Improving a minibinder against an HTH domain-containing protein

Target, HTH domain-containing protein: MGTFISTKGRYAIRFLIDLAEHADEERIPLKDVAERQKISLKYLETFMPSLVKAGLVSGSHGKGGGYSLLRSPSQIMIGTVLRVTEGSIATVACLENGGVECERAAYCKTLPMWRKLDSLITEYLDSVSLQDLIDGTSTEQAPCPFDILPEDSSQL
Starting binder: SDELYEEAFEFVRSRFPDADEELARMAVFQNRDIIDVYGEGKMDRDEYIKFFEQEARKFIAWRQSQ

Computed backbone of the complex, before any changes:
């Protein structure tokens, strides 16, 4: 199952896109992003410290607070955002923490396959910038699949 | 905690009866960060239930449309 990218990773990317699309404001209240994106404000607050520590955003929570991007959207790679929010995006446990930690690595017939797959995923995600997502650089631009499925099943 | 995840699984099964057990477990796993945030006391129960159900519904509907 392709579920190693969680809701946190997806919403962190959407949060950063929202900041980029509202960059004409000096600071964007987290409440405003939560309302626009239909995200729990408390949930959104939980990953702000990680984004600040990673140097992706500047700001603070609290009254009068707000956030802004610290880097150009063209300099923010999706792979970086996902590593910040998910920790590891390795496809198998043996590849976690950026390396091989399995004692069977020398004898494992499937490990070369998993290394290649992990490399392909990493290379792709590190080649996609936040600006690429904003621009919809493909002529096949489409809404986020999760956003086109409304909470209300009457719109399916 | 295991109890929170079990509660979330039963919630999904009750609210989305057309989702089979595998799909319900995937919905719980996909949204594990929301469950963990609630378990850490960072969301009240009403906000958690509303947000978790919203995200589970989106995931289940998407998977069933494929």
């Amino acid at each position: 199952m392709g579920t190693f990218i969680s809701t946190k990773g997806r919403y962190a990317i959407r949060f950063l896109i929202d900041l980029a699309e509202h960059a004409d404001e000096e600071r964007i209240p987290l409440k405003d992003v939560a309302e626009r994106q239909k995200i729990s404000l408390k949930y959104l607050e939980t990953f702000m410290p990680s984004l600040v520590k990673a140097g992706l955003v500047s700001g603070s929570h609290g009254k009068g607070g707000g956030y802004s991007l610290l880097r150009s959207p063209s300099q923010i790679m999706i792979g970086t955002v996902l590593r910040v929010t998910e920790g590891s995006i390795a496809t198998v446990a043996c590849l976690e923490n950026g390396g091989v930690e399995c004692e069977r690595a020398a004898y494992c017939k499937t490990l070369p396959m998993w290394r290649k797959l992990d490399s392909l995923i990493t290379e792709y995600l590190d080649s996609v910038s936040l600006q690429d997502l904003i621009d919809g650089t493909s002529t096949e631009q489409a809404p986020c699949p999760f956003d086109i499925l409304p909470e209300d099943s009457s719109q399916l | 905690s295991d109890e929170l995840y079990e509660e979330a699984f039963e919630f999904v099964r009750s609210r989305f009866p057309d989702a089979d057990e595998e799909l319900a477990r995937m919905a719980v796993f996909q949204n594990r960060d929301i469950i963990d945030v609630y378990g850490e006391g960072k969301m009240d129960r009403d906000e958690y239930i509303k947000f978790f159900e919203q995200e589970a519904r989106k995931f289940i509907a998407w998977r069933q449309s494929q």

Every structure and every verdict below was computed from predicted models; nothing was measured in a laboratory.

1. The first variant carried two changes, E22K and D33K, both on helix 2 of the binder. E22 had no lasting contact with the target. D33 hydrogen-bonded to target S6 and lay against target K8 and Y43. The pair was strongly disfavored by the calculation, so the starting design remained the best design so far. The model no longer gave a dependable placement for the binder, so no new contacts could be read. A likely reason is charge: K33 would have put a second positive group near target K8. The changes were made together, however, so E22K may have contributed.

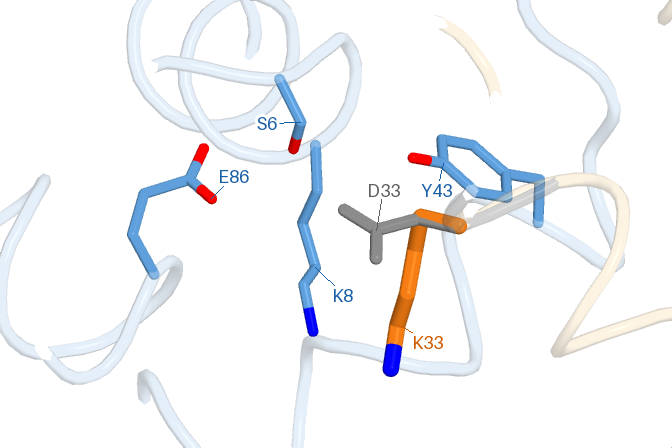
Close-up of D33K, with the variant laid onto the earlier design's pose: old side chain gray, new one orange, and target residues S6, K8, Y43 and E86 blue. The close-ups each come from a single predicted structure, whose polar contacts are dashed; the text follows the consensus of the predictions, so the two can differ.

2. Next came Q30D and N31L, neighbors on helix 2. Q30 hydrogen-bonded to the backbone of target I5 and shared a backbone-to-backbone hydrogen bond with target T7, while N31 hydrogen-bonded to T7 as well. This variant was computed to be strongly favorable and became the best design so far. D30 now formed a salt bridge with target R10, and L31 made only marginal contact with T7. Elsewhere, D33 gained a salt bridge with target K8, while R57 and K58 lost hydrogen bonds to target E151 and Y11. The new acid opposite R10 probably helped, but nothing here separated it from N31L.

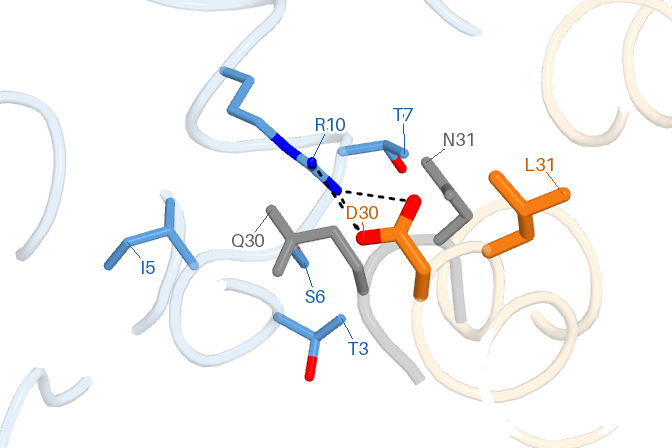
Close-up of Q30D and N31L near target residues T3, I5, S6, T7 and R10.

3. A single change followed on helix 3: E47D, which shortened an acidic side chain without altering its charge. E47 hydrogen-bonded to target S40 and to the backbone of target K42, and lay against both residues. The calculation favored the change plainly, and D47 was carried forward. The shorter acid kept its hydrogen bond to S40, and binder M43 now packed against target Y43. D47 itself made fewer contacts than E47 had, so the contacts do not fully explain the gain.

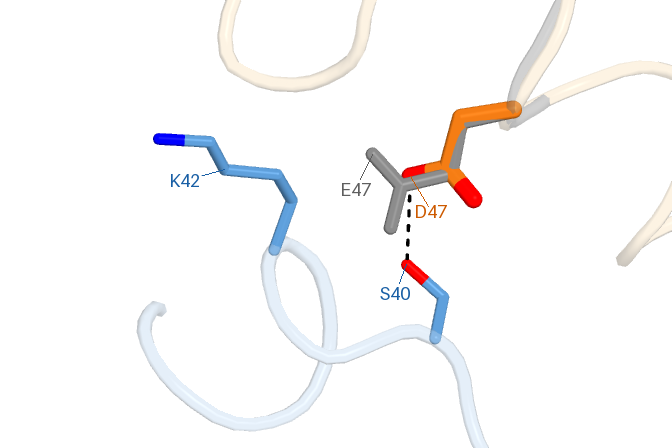
Close-up of E47D, with the old binder laid onto the new pose, beside target residues S40 and K42.

4. Three changes were then combined: D33T on helix 2, with K58A and R63Y on helix 3. D33 packed against target K8 and Y43, paired its charge with K8 and hydrogen-bonded to Y43. K58 only grazed target Y11 and F146, and R63 only grazed target M1. The combination was computed to be strongly unfavorable, and the best design so far was kept. T33 still touched S6 and K8 and hydrogen-bonded to T7 and Y43, whereas A58 and Y63 had no lasting contact. Threonine has no charge to offer K8, which may explain part of the loss; the other two changes cannot be excluded.

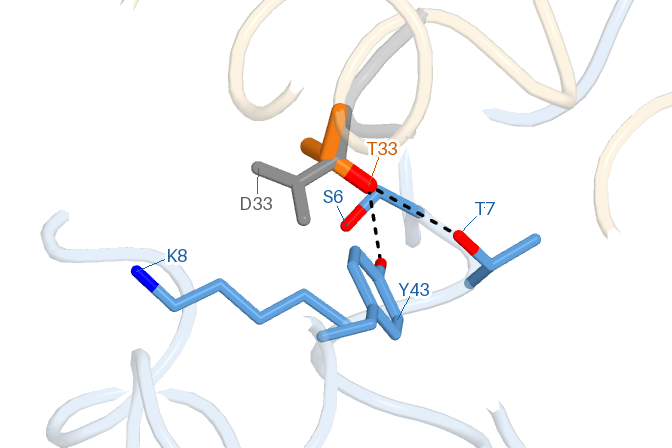
Close-up of D33T near target residues S6, T7, K8 and Y43.

5. Another triple variant brought in D20S and M43L, both in loops, and R45Y on helix 3. M43 packed against target Y43; D20 and R45 had no lasting contact with the target. Taken together, the changes were plainly favored by the calculation, and all three were carried forward. L43 now lay against target K42, as did D47, which gave up its hydrogen bond to S40. R32 gained packing on target S6, while binder K42 lost its contact with target T46. S20 and Y45 still touched nothing on the target. These contacts do not show which change was responsible.

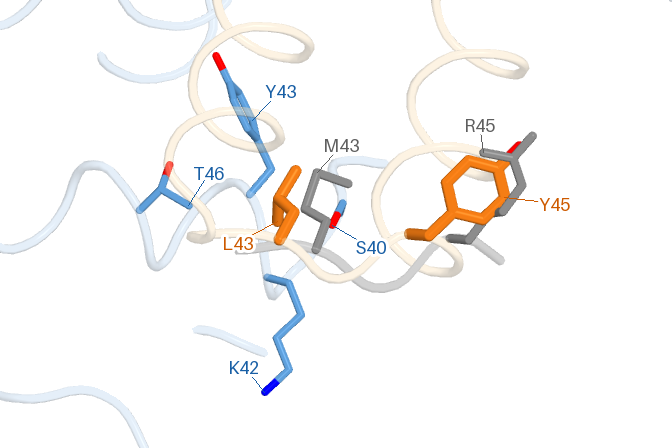
Close-up of M43L and R45Y near target residues S40, K42, Y43 and T46.

6. E55Y and A61I, both on helix 3, were tried together. E55 hydrogen-bonded to target Y11 and packed against it, while A61 had no lasting contact. The calculation strongly disfavored the pair, leaving the best design so far unchanged. No trustworthy placement emerged from the model. Replacing the acid beside Y11 with a larger, uncharged ring is a plausible cause, though A61I was not tested separately.

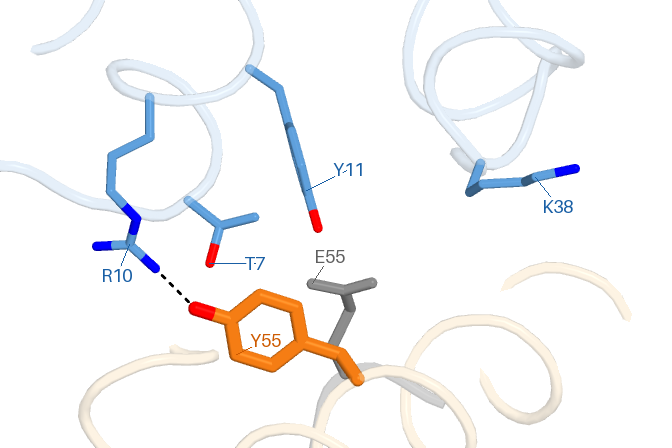
Close-up of E55Y near target residues T7, R10, Y11 and K38.

7. D47F stood alone, replacing the small acid that packed against target K42 with a large aromatic ring. It was computed to be strongly unfavorable and was dropped. F47 kept the contact with K42 and added one with target L156, and D30 gained hydrogen bonds to T7. Yet R32 lost its packing on S6, V37 on Y43, and F51 on Y11. The bulk of the ring, the loss of charge, or both may have upset these neighboring contacts.

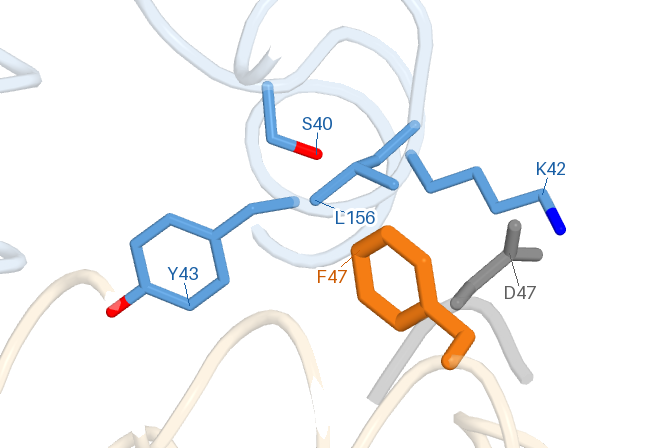
Close-up of D47F near target residues S40, K42, Y43 and L156.

8. This variant joined D33L and V37L on helix 2 with E55K on helix 3. D33 paired with target K8 and hydrogen-bonded to Y43, V37 packed against target Y43 and T46, and E55 hydrogen-bonded to and packed on Y11. The outcome was strongly disfavored by the calculation, and the best design so far stood. The binder's position could not be modelled reliably. Two acids had been lost from a surface that presents K8 and R10, a likely contributor, but the effect of V37L remained unknown.

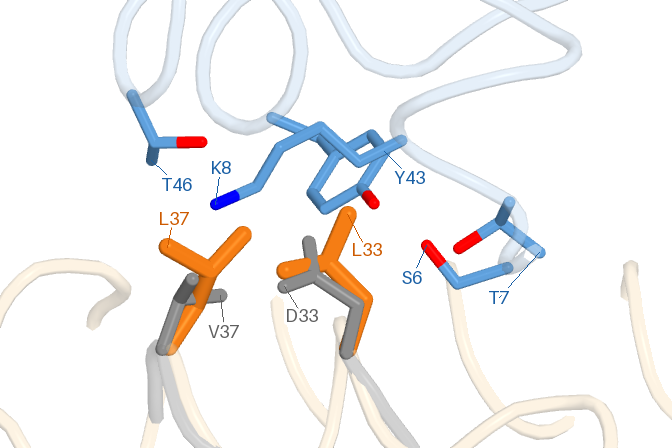
Close-up of D33L and V37L, with the variant laid onto the earlier design's pose, near target residues S6, T7, K8, Y43 and T46.

9. Helix 3 received three changes at once: E55H, K58R and I60V. E55 held its hydrogen bond and packing at target Y11, K58 made only slight contact with Y11, and I60 had no lasting contact. Together they were computed to be strongly unfavorable, so none was kept. Again the model offered no reliable placement. Histidine lacks the acid's negative charge, which may have mattered, but the three changes were not separated.

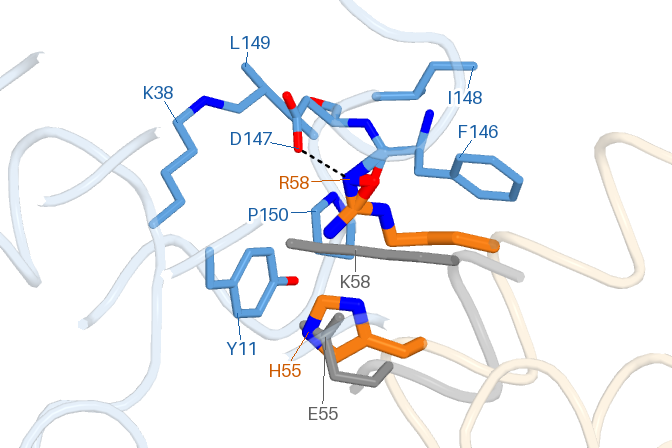
Close-up of E55H and K58R near target residues Y11, K38, F146, D147, I148, L149 and P150.

10. F16S was a lone change in a loop, where F16 had no lasting contact with the target. Even so, it was strongly disfavored by the calculation, and F16 was retained. S16 touched nothing on the target either, and the only recorded difference was a hydrogen bond from the backbone of D30 to T7. The contacts therefore do not explain the loss. Perhaps the large nonpolar ring supported the binder's own fold, a role that small, polar serine could not fill.

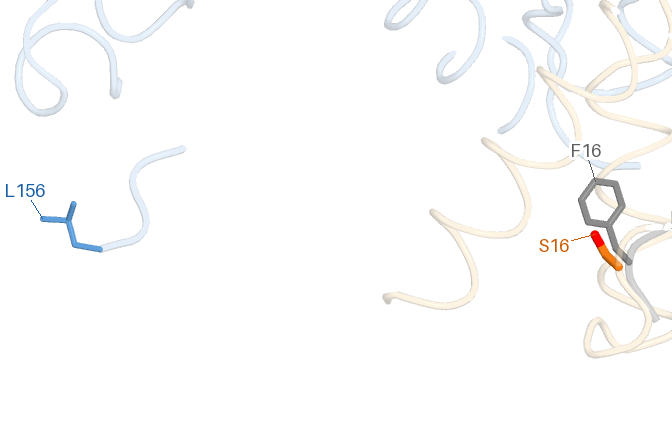
Close-up of F16S, with target residue L156 drawn.

11. F16L, D33E and F51R were combined next. F16 made no lasting contact, D33 had its salt bridge with target K8 and its hydrogen bond to Y43, and F51 packed against target Y11, I39, S40 and Y43. This trio was computed to be strongly unfavorable, and the best design so far held its place. The model gave no dependable pose. Exchanging an aromatic ring for charged arginine at position 51 was probably costly, although the other changes may have added to the damage.

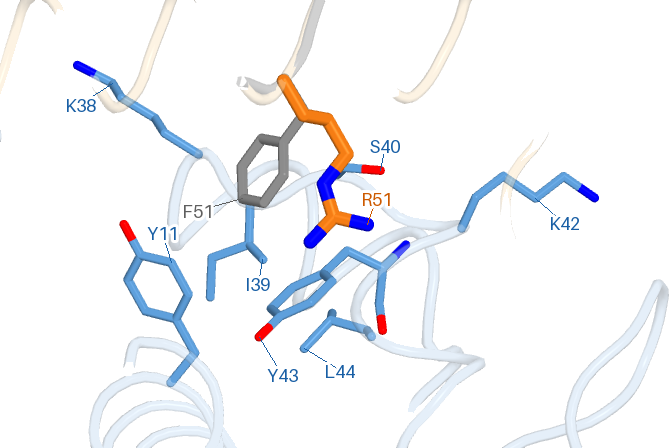
Close-up of F51R, with the variant laid onto the earlier design's pose, near target residues Y11, K38, I39, S40, K42, Y43 and L44.

12. I34M on helix 2 was paired with E55R on helix 3. I34 packed against target Y43, and E55 hydrogen-bonded to and packed on Y11. The calculation strongly disfavored the variant, and neither change was carried forward. Once more, no placement could be relied upon. R55 reversed the charge close to target R10, a reasonable suspect; the part played by I34M was not isolated.

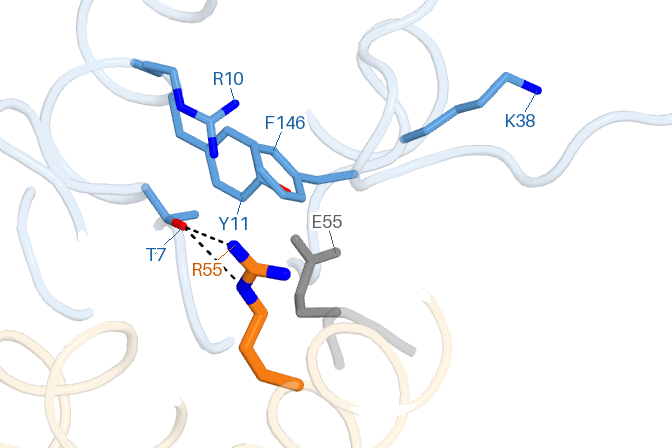
Close-up of E55R near target residues T7, R10, Y11, K38 and F146.

13. Another combination held F16Y, D47I and I60V. Only D47 had a lasting contact with the target, packing against K42. The variant was computed to be strongly unfavorable, and the best design so far was retained. I47 still packed on K42, while Y16 and I60's replacement, V60, touched nothing. D33 lost its salt bridge with K8. Removing the acid at position 47 may have hurt, but the blame could not be assigned to one change.

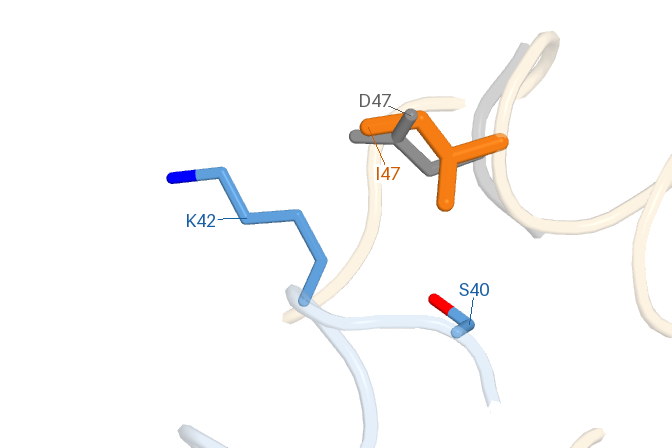
Close-up of D47I near target residues S40 and K42.

14. D30F and L43T were introduced together. D30 packed against target T3 and formed the salt bridge with R10, while L43 lay against target K42. This pair too was strongly disfavored by the calculation and set aside. The model did not settle on a credible pose. Phenylalanine cannot pair its charge with R10 as aspartate did, which is the likelier reason, though L43T also changed a contacting residue.

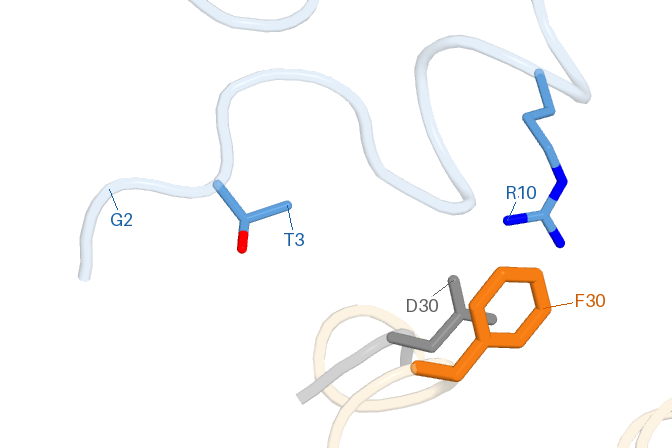
Close-up of D30F near target residues G2, T3 and R10.

15. E55D, made alone, kept the negative charge but shortened the side chain that met target Y11. It was computed to be strongly unfavorable, so E55 stayed. D55 still hydrogen-bonded to Y11 and packed against it, but D33 lost its salt bridge with K8 and V37 its packing on Y43. The shorter reach may have shifted the fit, though the contacts at position 55 alone do not account for so large a loss.

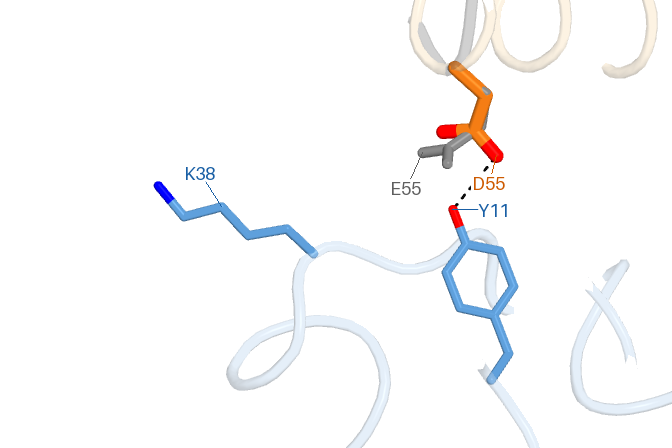
Close-up of E55D near target residues Y11 and K38.

16. D18E lengthened an acid in a loop, where D18 had no lasting contact with the target. By calculation it was neither favored nor disfavored, and the best design so far was left as it was. E18 also made no lasting contact, although R32 lost a hydrogen bond to the backbone of target F4. Keeping the same charge away from the interface probably explains why so little changed.

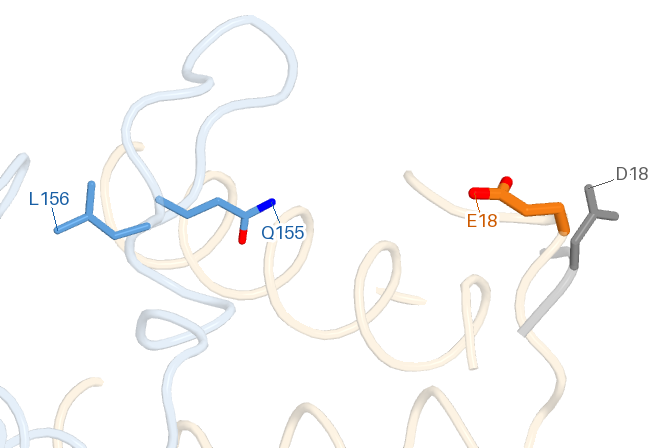
Close-up of D18E, with target residues Q155 and L156 drawn.

The best design overall was the one reached in paragraph 5. It combined D20S, Q30D, N31L, M43L, R45Y and E47D, and the calculation strongly favored it over the starting binder.

Best binder: SDELYEEAFEFVRSRFPDASEELARMAVFDLRDIIDVYGEGKLDYDDYIKFFEQEARKFIAWRQSQ

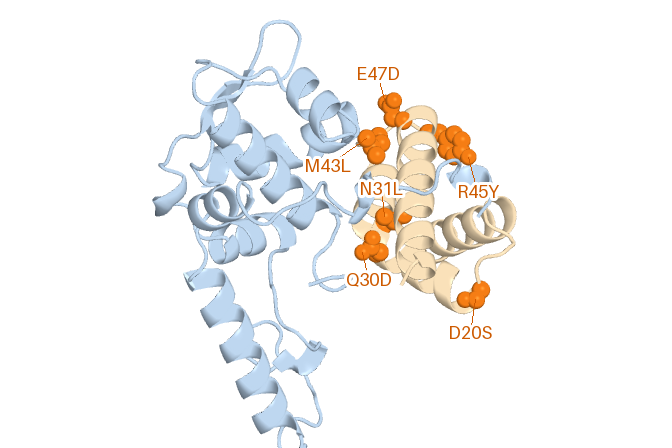
The whole complex, with the target pale blue, the binder pale orange, and the side chains that differ from the starting design shown as orange spheres.

What this target wants from a binder

The predictions favored acids placed with care against a basic surface. At position 30, aspartate faced target R10; at position 33, aspartate faced K8 and Y43. Lysine, threonine, leucine and glutamate at 33 all appeared in disfavored variants, but always with other changes. Position 55 favored glutamate beside Y11: even aspartate, tested alone, was strongly disfavored. Position 47 favored the reverse, with aspartate ahead of glutamate and far ahead of phenylalanine in single changes. The length of an acid therefore mattered as well as its charge.

Between these acids, the predicted interface had a nonpolar core. F51 packed against Y11, I39, S40 and Y43, while I34 and V37 met Y43. The predictions favor keeping all three, although their replacements were tested only in combinations. L43, against target K42, belonged to a favored set, but its own share is unknown.

The main things to avoid are positive charge at 33 or 55 and bulky nonpolar groups at 47. F16 also deserves to be kept, because serine there was strongly disfavored even though the ring never touched the target. A residue outside the interface may still matter, whereas D18 tolerated a conservative change.